An antibody Fv against small nuclear ribonucleoprotein E

The surface that the binder covers on small nuclear ribonucleoprotein E, here from Eumalacostraca, spans a helix and the neighboring strands, and mixes exposed hydrophobic side chains with polar and charged ones. The binder is an antibody Fv, and its heavy and light chains are each numbered sequentially. All structures are predicted, and every verdict on binding is computed from them rather than measured.

Target sequence: MSYAGKPKVQKVMVQPINLIFRYLQSRARVQVWLYENQNLRIEGHIIGFDEYMNVMLDQAEEVHMKKGTRKTVGRILLKGDNITLIQNSNPEIDVSGGL

Starting design: VH: DVQLQESGPSLVKPSQTLSLTCSVTGDSLFMNFVSWIRKFPGNRLEYMGYVNFFDETNYNPSLKSRISITRDTSKNQYYLDLNSVTTEDTATYYCANYLFEYWGQGTLVTVSA VL: DIVLTQSPATLSVTPGNSVSLSCRASQSVSRFLHWYQQKSHESPRLLIKYASESVSGIPSRFSGSGSGTDFTLSINSVETEDFGMYFCQQDRSDLHTFGGGTKLEIK

Predicted starting complex, target first:
């Protein structure tokens, strides 16, 4: 049987899945770093994820790091294989106490 | 998309335990939490609590001594147990996902002797 | 607990007219306030999320505004299918709460 589903998630994501879940619970706005493009980050609210670390963002923006510009993209799905790092992009409105 | 459906008895006697099941089908991306909400006669809605992907629970403090929310991941089912019911627990009970975008159809539970 | 107070409790309107429904929070909920419609014998339906964000499949006559403690749901040119209950709900806090509702009925 193929190992692609379970081991792939463990090998690609370095952040624990429970941290991603905490970002969802707290309604934190996160910035997602992409594996293949260091000049583009995606920022948004996590509204769902699965065991393969695919992440659904809402109110998402493309953040173009060299130009310093933003482009609204709405609700998008990011494939777990493309995610390098997820971080809280706006600690001032961190709602950890509110969830 | 995801679909939720409540099931269980429609009549429960006072002092007994009300037990309901929420059956879920569809996209697991929307099921990181399952919440229970009830609507009383007179159209008042009350959040009861949730169980999450890690089996952690959060309960409305007004119900904390009587409520248990659990799940069975192999069946994609979520359970509500409310102990020691009274007639004031008569309500329509709903399950919903965390963002309350997807709701079950609701099930009316009457608590009567 | 964050208490949400909706007013008026009942709003009678002739179809074709516009209405506004109020929701006030006992403390700031920022933009974490959502609006639902519930018709007789149906489940609640999400109309507006995050105070003013539109929801796919909801008619454009529904709009929301406000932040902090004072929020408004507006319905332009009410249609007969719009009659029913309207609830606000906050998820700023761990204990999610609902407003008491506004009944929209035909005049």

In the starting model, the heavy chain's CDR-H1 and CDR-H2 lie against target I17, F21, L24 and F49, while CDR-H3 reaches target I47 and R75. Heavy Y98 and light F32 and D91 gather around target R27. Each design is compared with the parent sequence, meaning the best one found up to that point.

The first design carries heavy N32→G in CDR-H1, where the asparagine rests against target L24 and F49 and hydrogen bonds to the backbone of F49. Predicted binding is weaker, and the variant has no reliable pose. Glycine probably gives up the polar anchor and makes the loop more flexible.

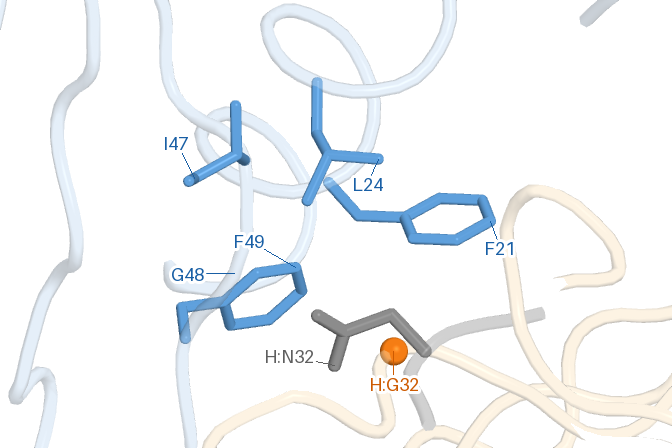
Heavy N32→G near target L24 and F49, with the old side chain in gray, the new residue in orange and target residues in blue. The close-ups each come from a single predicted structure, whose polar contacts are dashed; a bond that most other predictions lack is treated as absent in the text.

The second design combines heavy F54→M + light S52→T. Heavy F54, in CDR-H2, covers target I17, N18 and F21, whereas light S52 has no consistent partner. The pair comes out behind in the prediction and cannot be placed with confidence. Losing the ring against the helix is a plausible cause, although this design does not separate the two mutations.

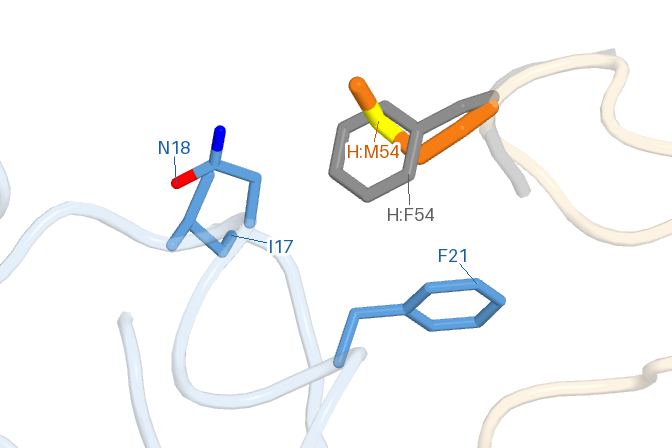
Heavy F54→M laid onto the parent pose, beside target I17, N18 and F21.

Heavy N32→T + heavy E101→K changes both the asparagine bonded to target F49 and the CDR-H3 glutamate that forms a salt bridge with target R75. The design is inferior by the score, and its placement is uncertain. Threonine may be unable to reproduce the backbone bond, and lysine would face a like charge; either could account for the result.

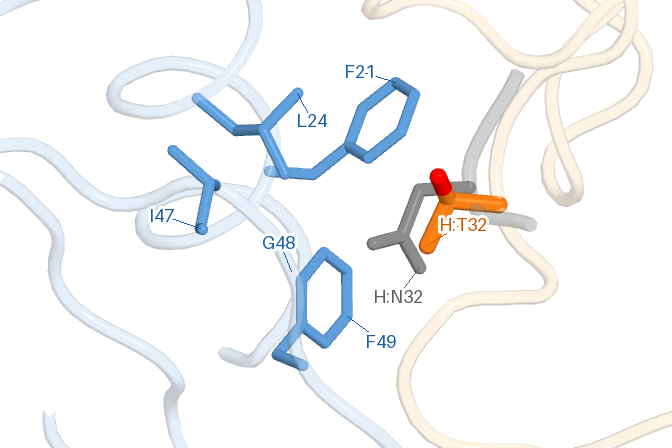
Heavy N32→T laid onto the parent pose, near target L24 and F49.

Heavy F54→M is next made alone, replacing the ring that lies on target I17, N18 and F21. It is computed to be unfavorable, and no dependable pose emerges. The methionine is thus sufficient for a loss in this background, presumably because the loop relies on an aromatic face against the helix.

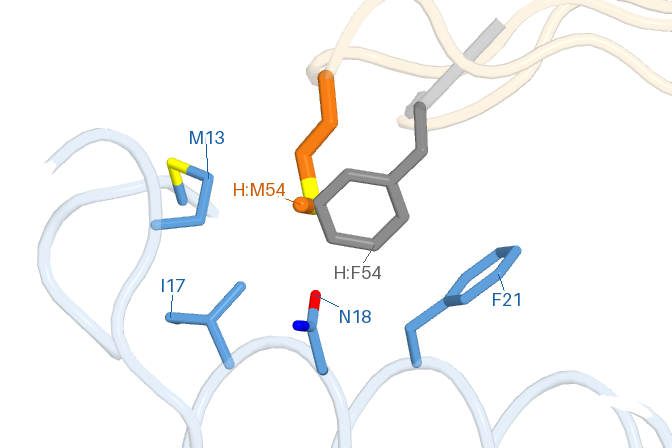
Heavy F54→M with target M13, I17, N18 and F21.

In heavy N52→F + light R31→S, the CDR-H2 asparagine touches target F21, and the CDR-L1 arginine makes no lasting contact. Predicted binding is stronger, and this design becomes the parent sequence. The pose shifts, with heavy F52 lying against both target F21 and F49, while light S31 remains unengaged. Heavy L29 gains target M56, heavy Y50 gains F21 and heavy F53 gains D50. Heavy N32 keeps its hydrogen bond but loses its packing, and heavy F33 leaves target Q25. A ring joining two exposed aromatics is the likeliest source of the gain, though the light-chain mutation may contribute.

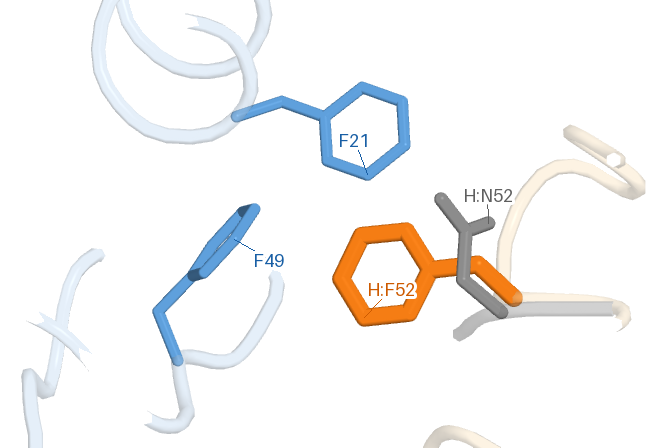
Heavy N52→F with target F21 and F49, the old binder laid onto the new pose.

Heavy Y50→R + heavy F52→Y alters two CDR-H2 residues that contact target F21; the tyrosine also hydrogen bonds to target Q25, and the phenylalanine reaches F49. The score is essentially unchanged, so the parent sequence stays. In a shifted pose, heavy R50 retains F21 without the Q25 bond, and heavy Y52 moves onto target I17, N18 and F21, hydrogen bonding to N18. Heavy M31 picks up target L24 and F49, but contacts with target M56, I47 and R27 are lost elsewhere. The gains and losses appear to cancel.

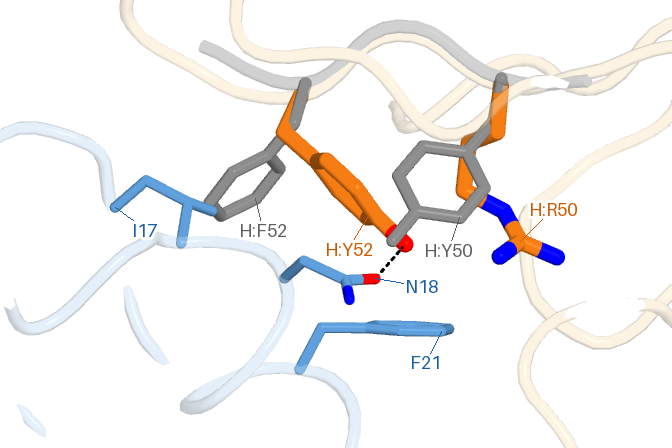
Heavy Y50→R + heavy F52→Y with target I17, N18 and F21, the old binder laid onto the new pose.

Light R92→G removes a CDR-L3 side chain that only grazes target S26 and R27. The design falls far behind in the prediction, with no trustworthy pose. Such light contact does not explain so large a loss. Glycine may instead loosen the loop that presents the neighboring acidic residues to the target.

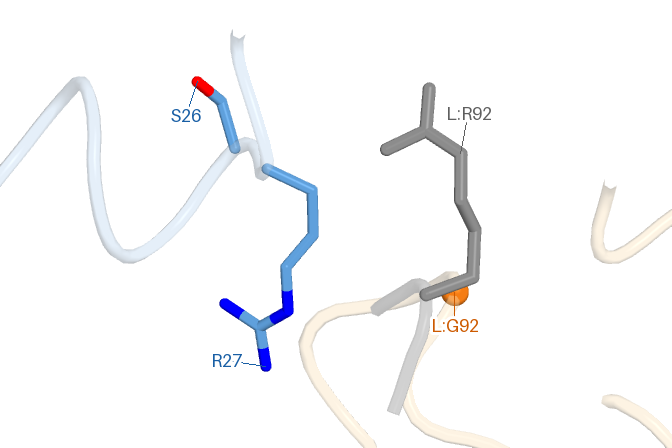
Light R92→G laid onto the parent pose, beside target S26 and R27.

Light F32→G + light D91→F replaces a CDR-L1 ring resting on target R27 and H45 and a CDR-L3 aspartate with a main-chain hydrogen bond to R27. The result is inferior by the score. Light G32 holds no steady contact, and light F91 merely brushes target Q25. As the pose moves, the heavy chain also loses its Y50 bond to Q25 and contacts with target M56 and I47. The new ring apparently cannot make up for what is removed around R27.

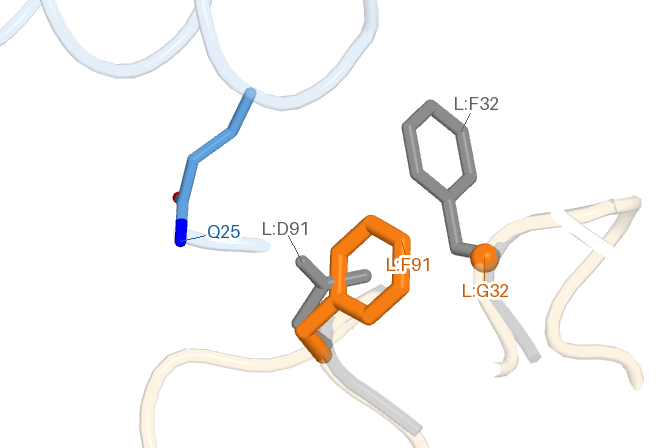
Light F32→G + light D91→F with target Q25, the old binder laid onto the new pose.

Heavy F52→M + light F32→Y changes the ring on target F21 and F49 together with the ring on target R27 and H45. Predicted binding is much weaker, and the complex has no well-defined arrangement. Methionine lacks a flat face for the aromatic pair, and the tyrosine hydroxyl may be hard to accommodate, but their shares of the loss are unknown.

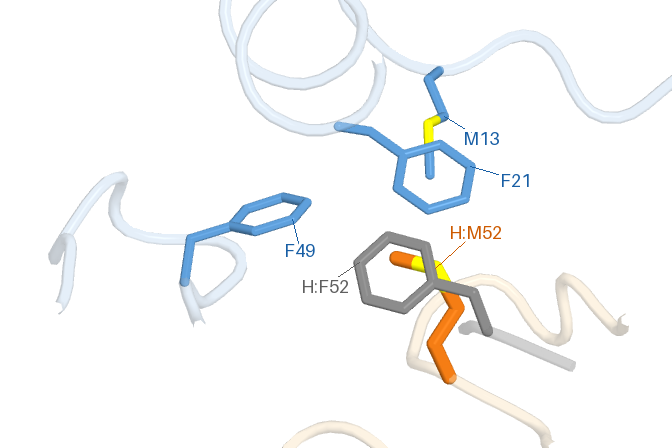
Heavy F52→M with target M13, F21 and F49.

Heavy F54→M is now made in the current parent sequence, where the phenylalanine touches only target I17. The design comes out ahead in the prediction and is carried forward. The methionine has no steady contact, so new packing does not explain the gain. One reading is that the ring at heavy 54 is needed while it covers target F21, but becomes dispensable once heavy F52 does that job. The same mutation can have opposite effects in different backgrounds.

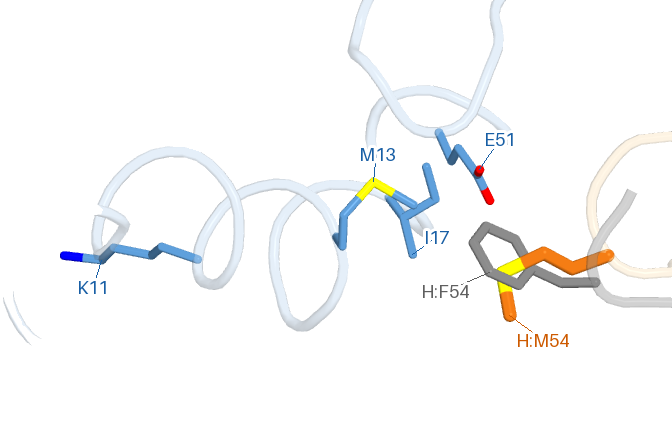
Heavy F54→M with target K11, M13, I17 and E51.

Heavy F53→Y + heavy L99→M + light Y50→R touches three loops. Heavy F53 lies on target I17, F49, D50 and E51, heavy L99 meets target I47, and light Y50 rests on target H45, D58 and Q59, hydrogen bonding to the first two. The combination is computed to be strongly unfavorable and yields no confident placement. Losing the light-chain tyrosine's fit against the strands is a reasonable suspect, but none of the mutations is tested alone.

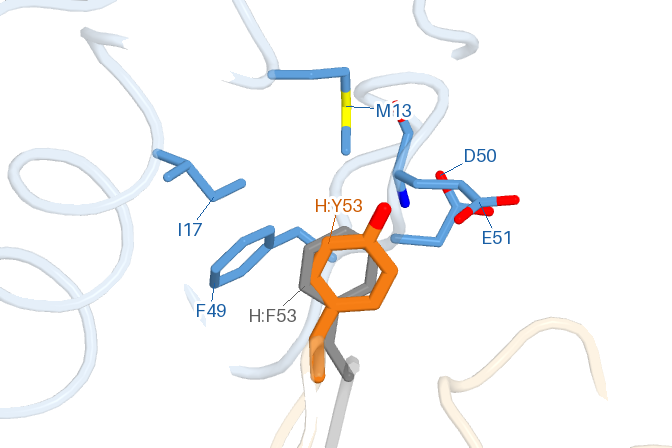
Heavy F53→Y laid onto the parent pose, near target I17, F49, D50 and E51.

Heavy L99→I exchanges the CDR-H3 leucine on target I47 for its isomer. This design is superior by the score and becomes the parent sequence. Isoleucine keeps the I47 contact, and heavy F30 now lies against target R75. Branching closer to the backbone may seat the loop better while preserving the hydrophobic match.

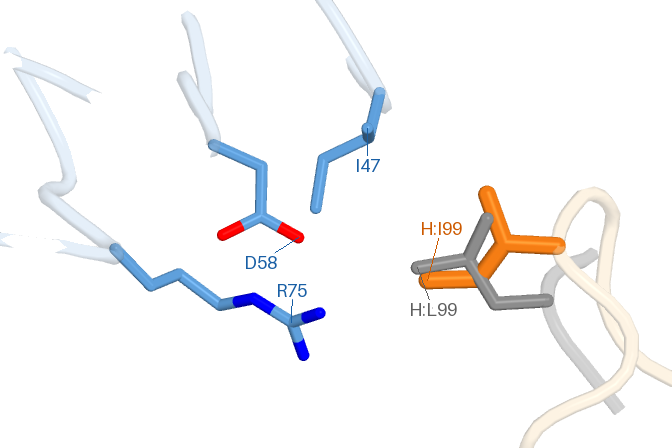
Heavy L99→I with target I47, D58 and R75.

In heavy M31→S + heavy F53→I + heavy D55→G, only the phenylalanine has regular partners, namely target F49, D50 and E51. Predicted binding is stronger, and all three mutations are kept. None of the new residues makes a steady contact, so the contacts leave the gain unexplained. Less bulk, or one less negative charge near an acidic stretch of the target, may help, but no single mutation can be credited.

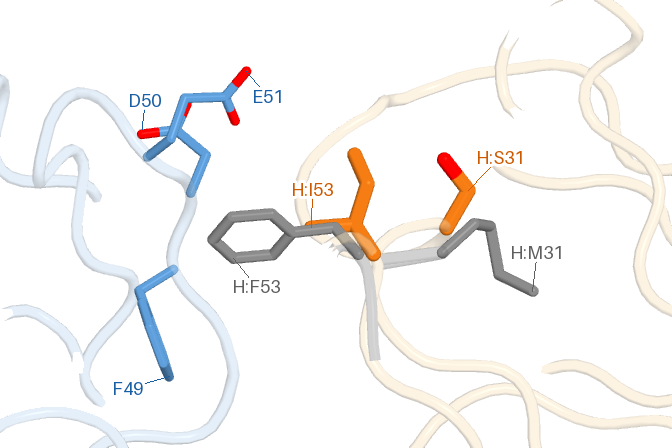
Heavy M31→S + heavy F53→I with target F49, D50 and E51.

Heavy Y98→Q + light D94→N alters two partners of target R27. The tyrosine lies on target L24 and R27 and hydrogen bonds to the arginine, while the aspartate forms a salt bridge with R27 and a hydrogen bond with target Q25. The design is markedly inferior by the score. Heavy Q98 bonds instead to the backbone of target I47, light N94 keeps only its packing on Q25, and heavy L29 loses target M56. Removing both an aromatic and an acidic partner from R27 probably costs much more than the new bond returns.

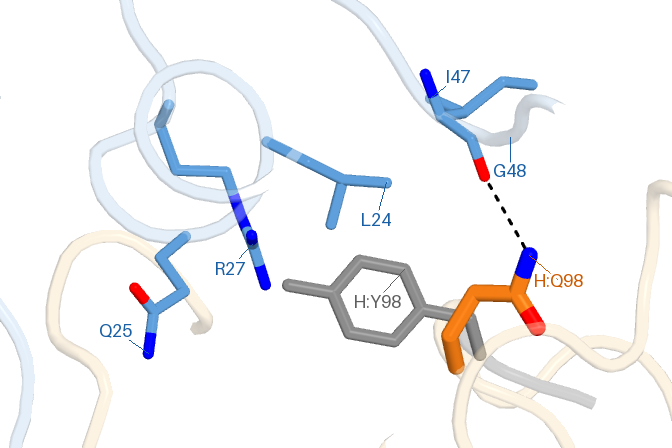
Heavy Y98→Q with target L24, Q25, R27, I47 and G48.

Light F32→W enlarges the ring that contacts target R27 and H45. The prediction puts it about level with the parent sequence, which is retained. Tryptophan keeps both partners, but heavy Y98 loses its packing on R27, light Y50 loses H45, and light E53 approaches the like charge of target D58. The larger ring seems to fit at its neighbors' expense.

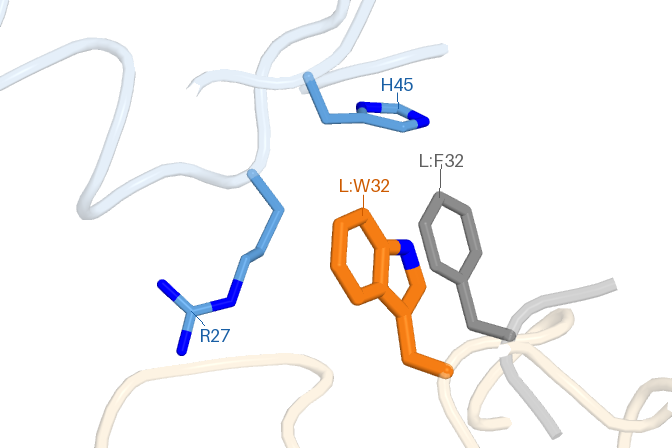
Light F32→W with target R27 and H45.

Heavy E101→D shortens the acid that pairs with target R75 and sits near the like charge of target D58. The mutation is computed to be unfavorable. Aspartate keeps the salt bridge and is no longer close to D58, yet heavy F30 loses R75 and light Y50 loses H45. Glutamate's longer reach may allow the charge pair to form without disturbing these surrounding contacts.

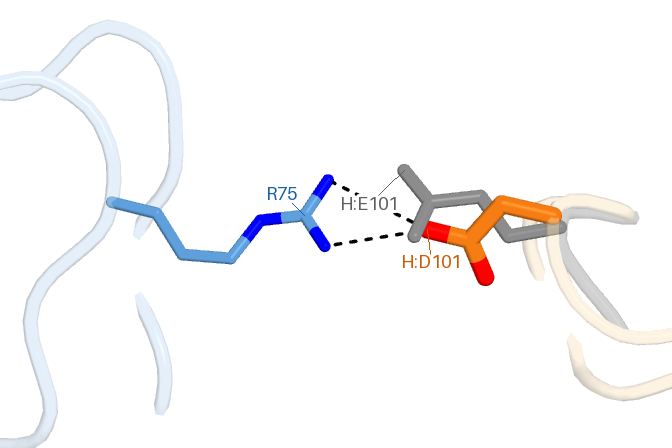
Heavy E101→D with target R75.

The best design overall carries heavy M31→S + N52→F + F53→I + F54→M + D55→G + L99→I, together with light R31→S. Its predicted binding is much stronger than that of the starting design, and its interface is modelled with confidence. In this model, heavy M54 touches target E51, and light R92 hydrogen bonds to the backbone of target S26.

Final design: VH: DVQLQESGPSLVKPSQTLSLTCSVTGDSLFSNFVSWIRKFPGNRLEYMGYVFIMGETNYNPSLKSRISITRDTSKNQYYLDLNSVTTEDTATYYCANYIFEYWGQGTLVTVSA VL: DIVLTQSPATLSVTPGNSVSLSCRASQSVSSFLHWYQQKSHESPRLLIKYASESVSGIPSRFSGSGSGTDFTLSINSVETEDFGMYFCQQDRSDLHTFGGGTKLEIK

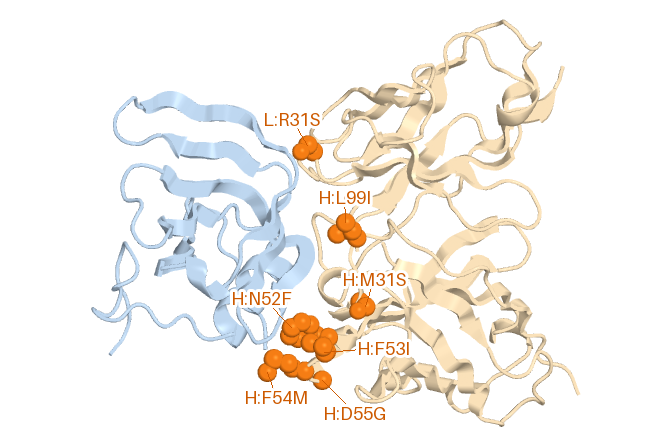
The whole final complex, with the target in pale blue, the binder in pale orange and side chains that differ from the start as orange spheres.

Taken together, the predictions favor aromatic cover for target F21, L24 and F49, supplied by heavy F33, Y50 and F52, with heavy N32 bonding to the F49 backbone. On the strands they favor aliphatic side chains, with heavy L29 against target M56 and L77 and isoleucine at heavy 99 against I47. Target R27 is best served in the models by rings at heavy 98 and light 32 and by the aspartates of CDR-L3. Target H45 and D58 suit the ring and hydroxyl of light Y50, and target R75 suits a full-length glutamate at heavy 101. Rings at heavy 53 and 54 appear unnecessary once heavy F52 is present, and a larger ring at light 32 brings no computed advantage. The predictions argue against glycine at heavy 32 or light 92, against shortening heavy E101, and against stripping target R27 of its aromatic and acidic partners.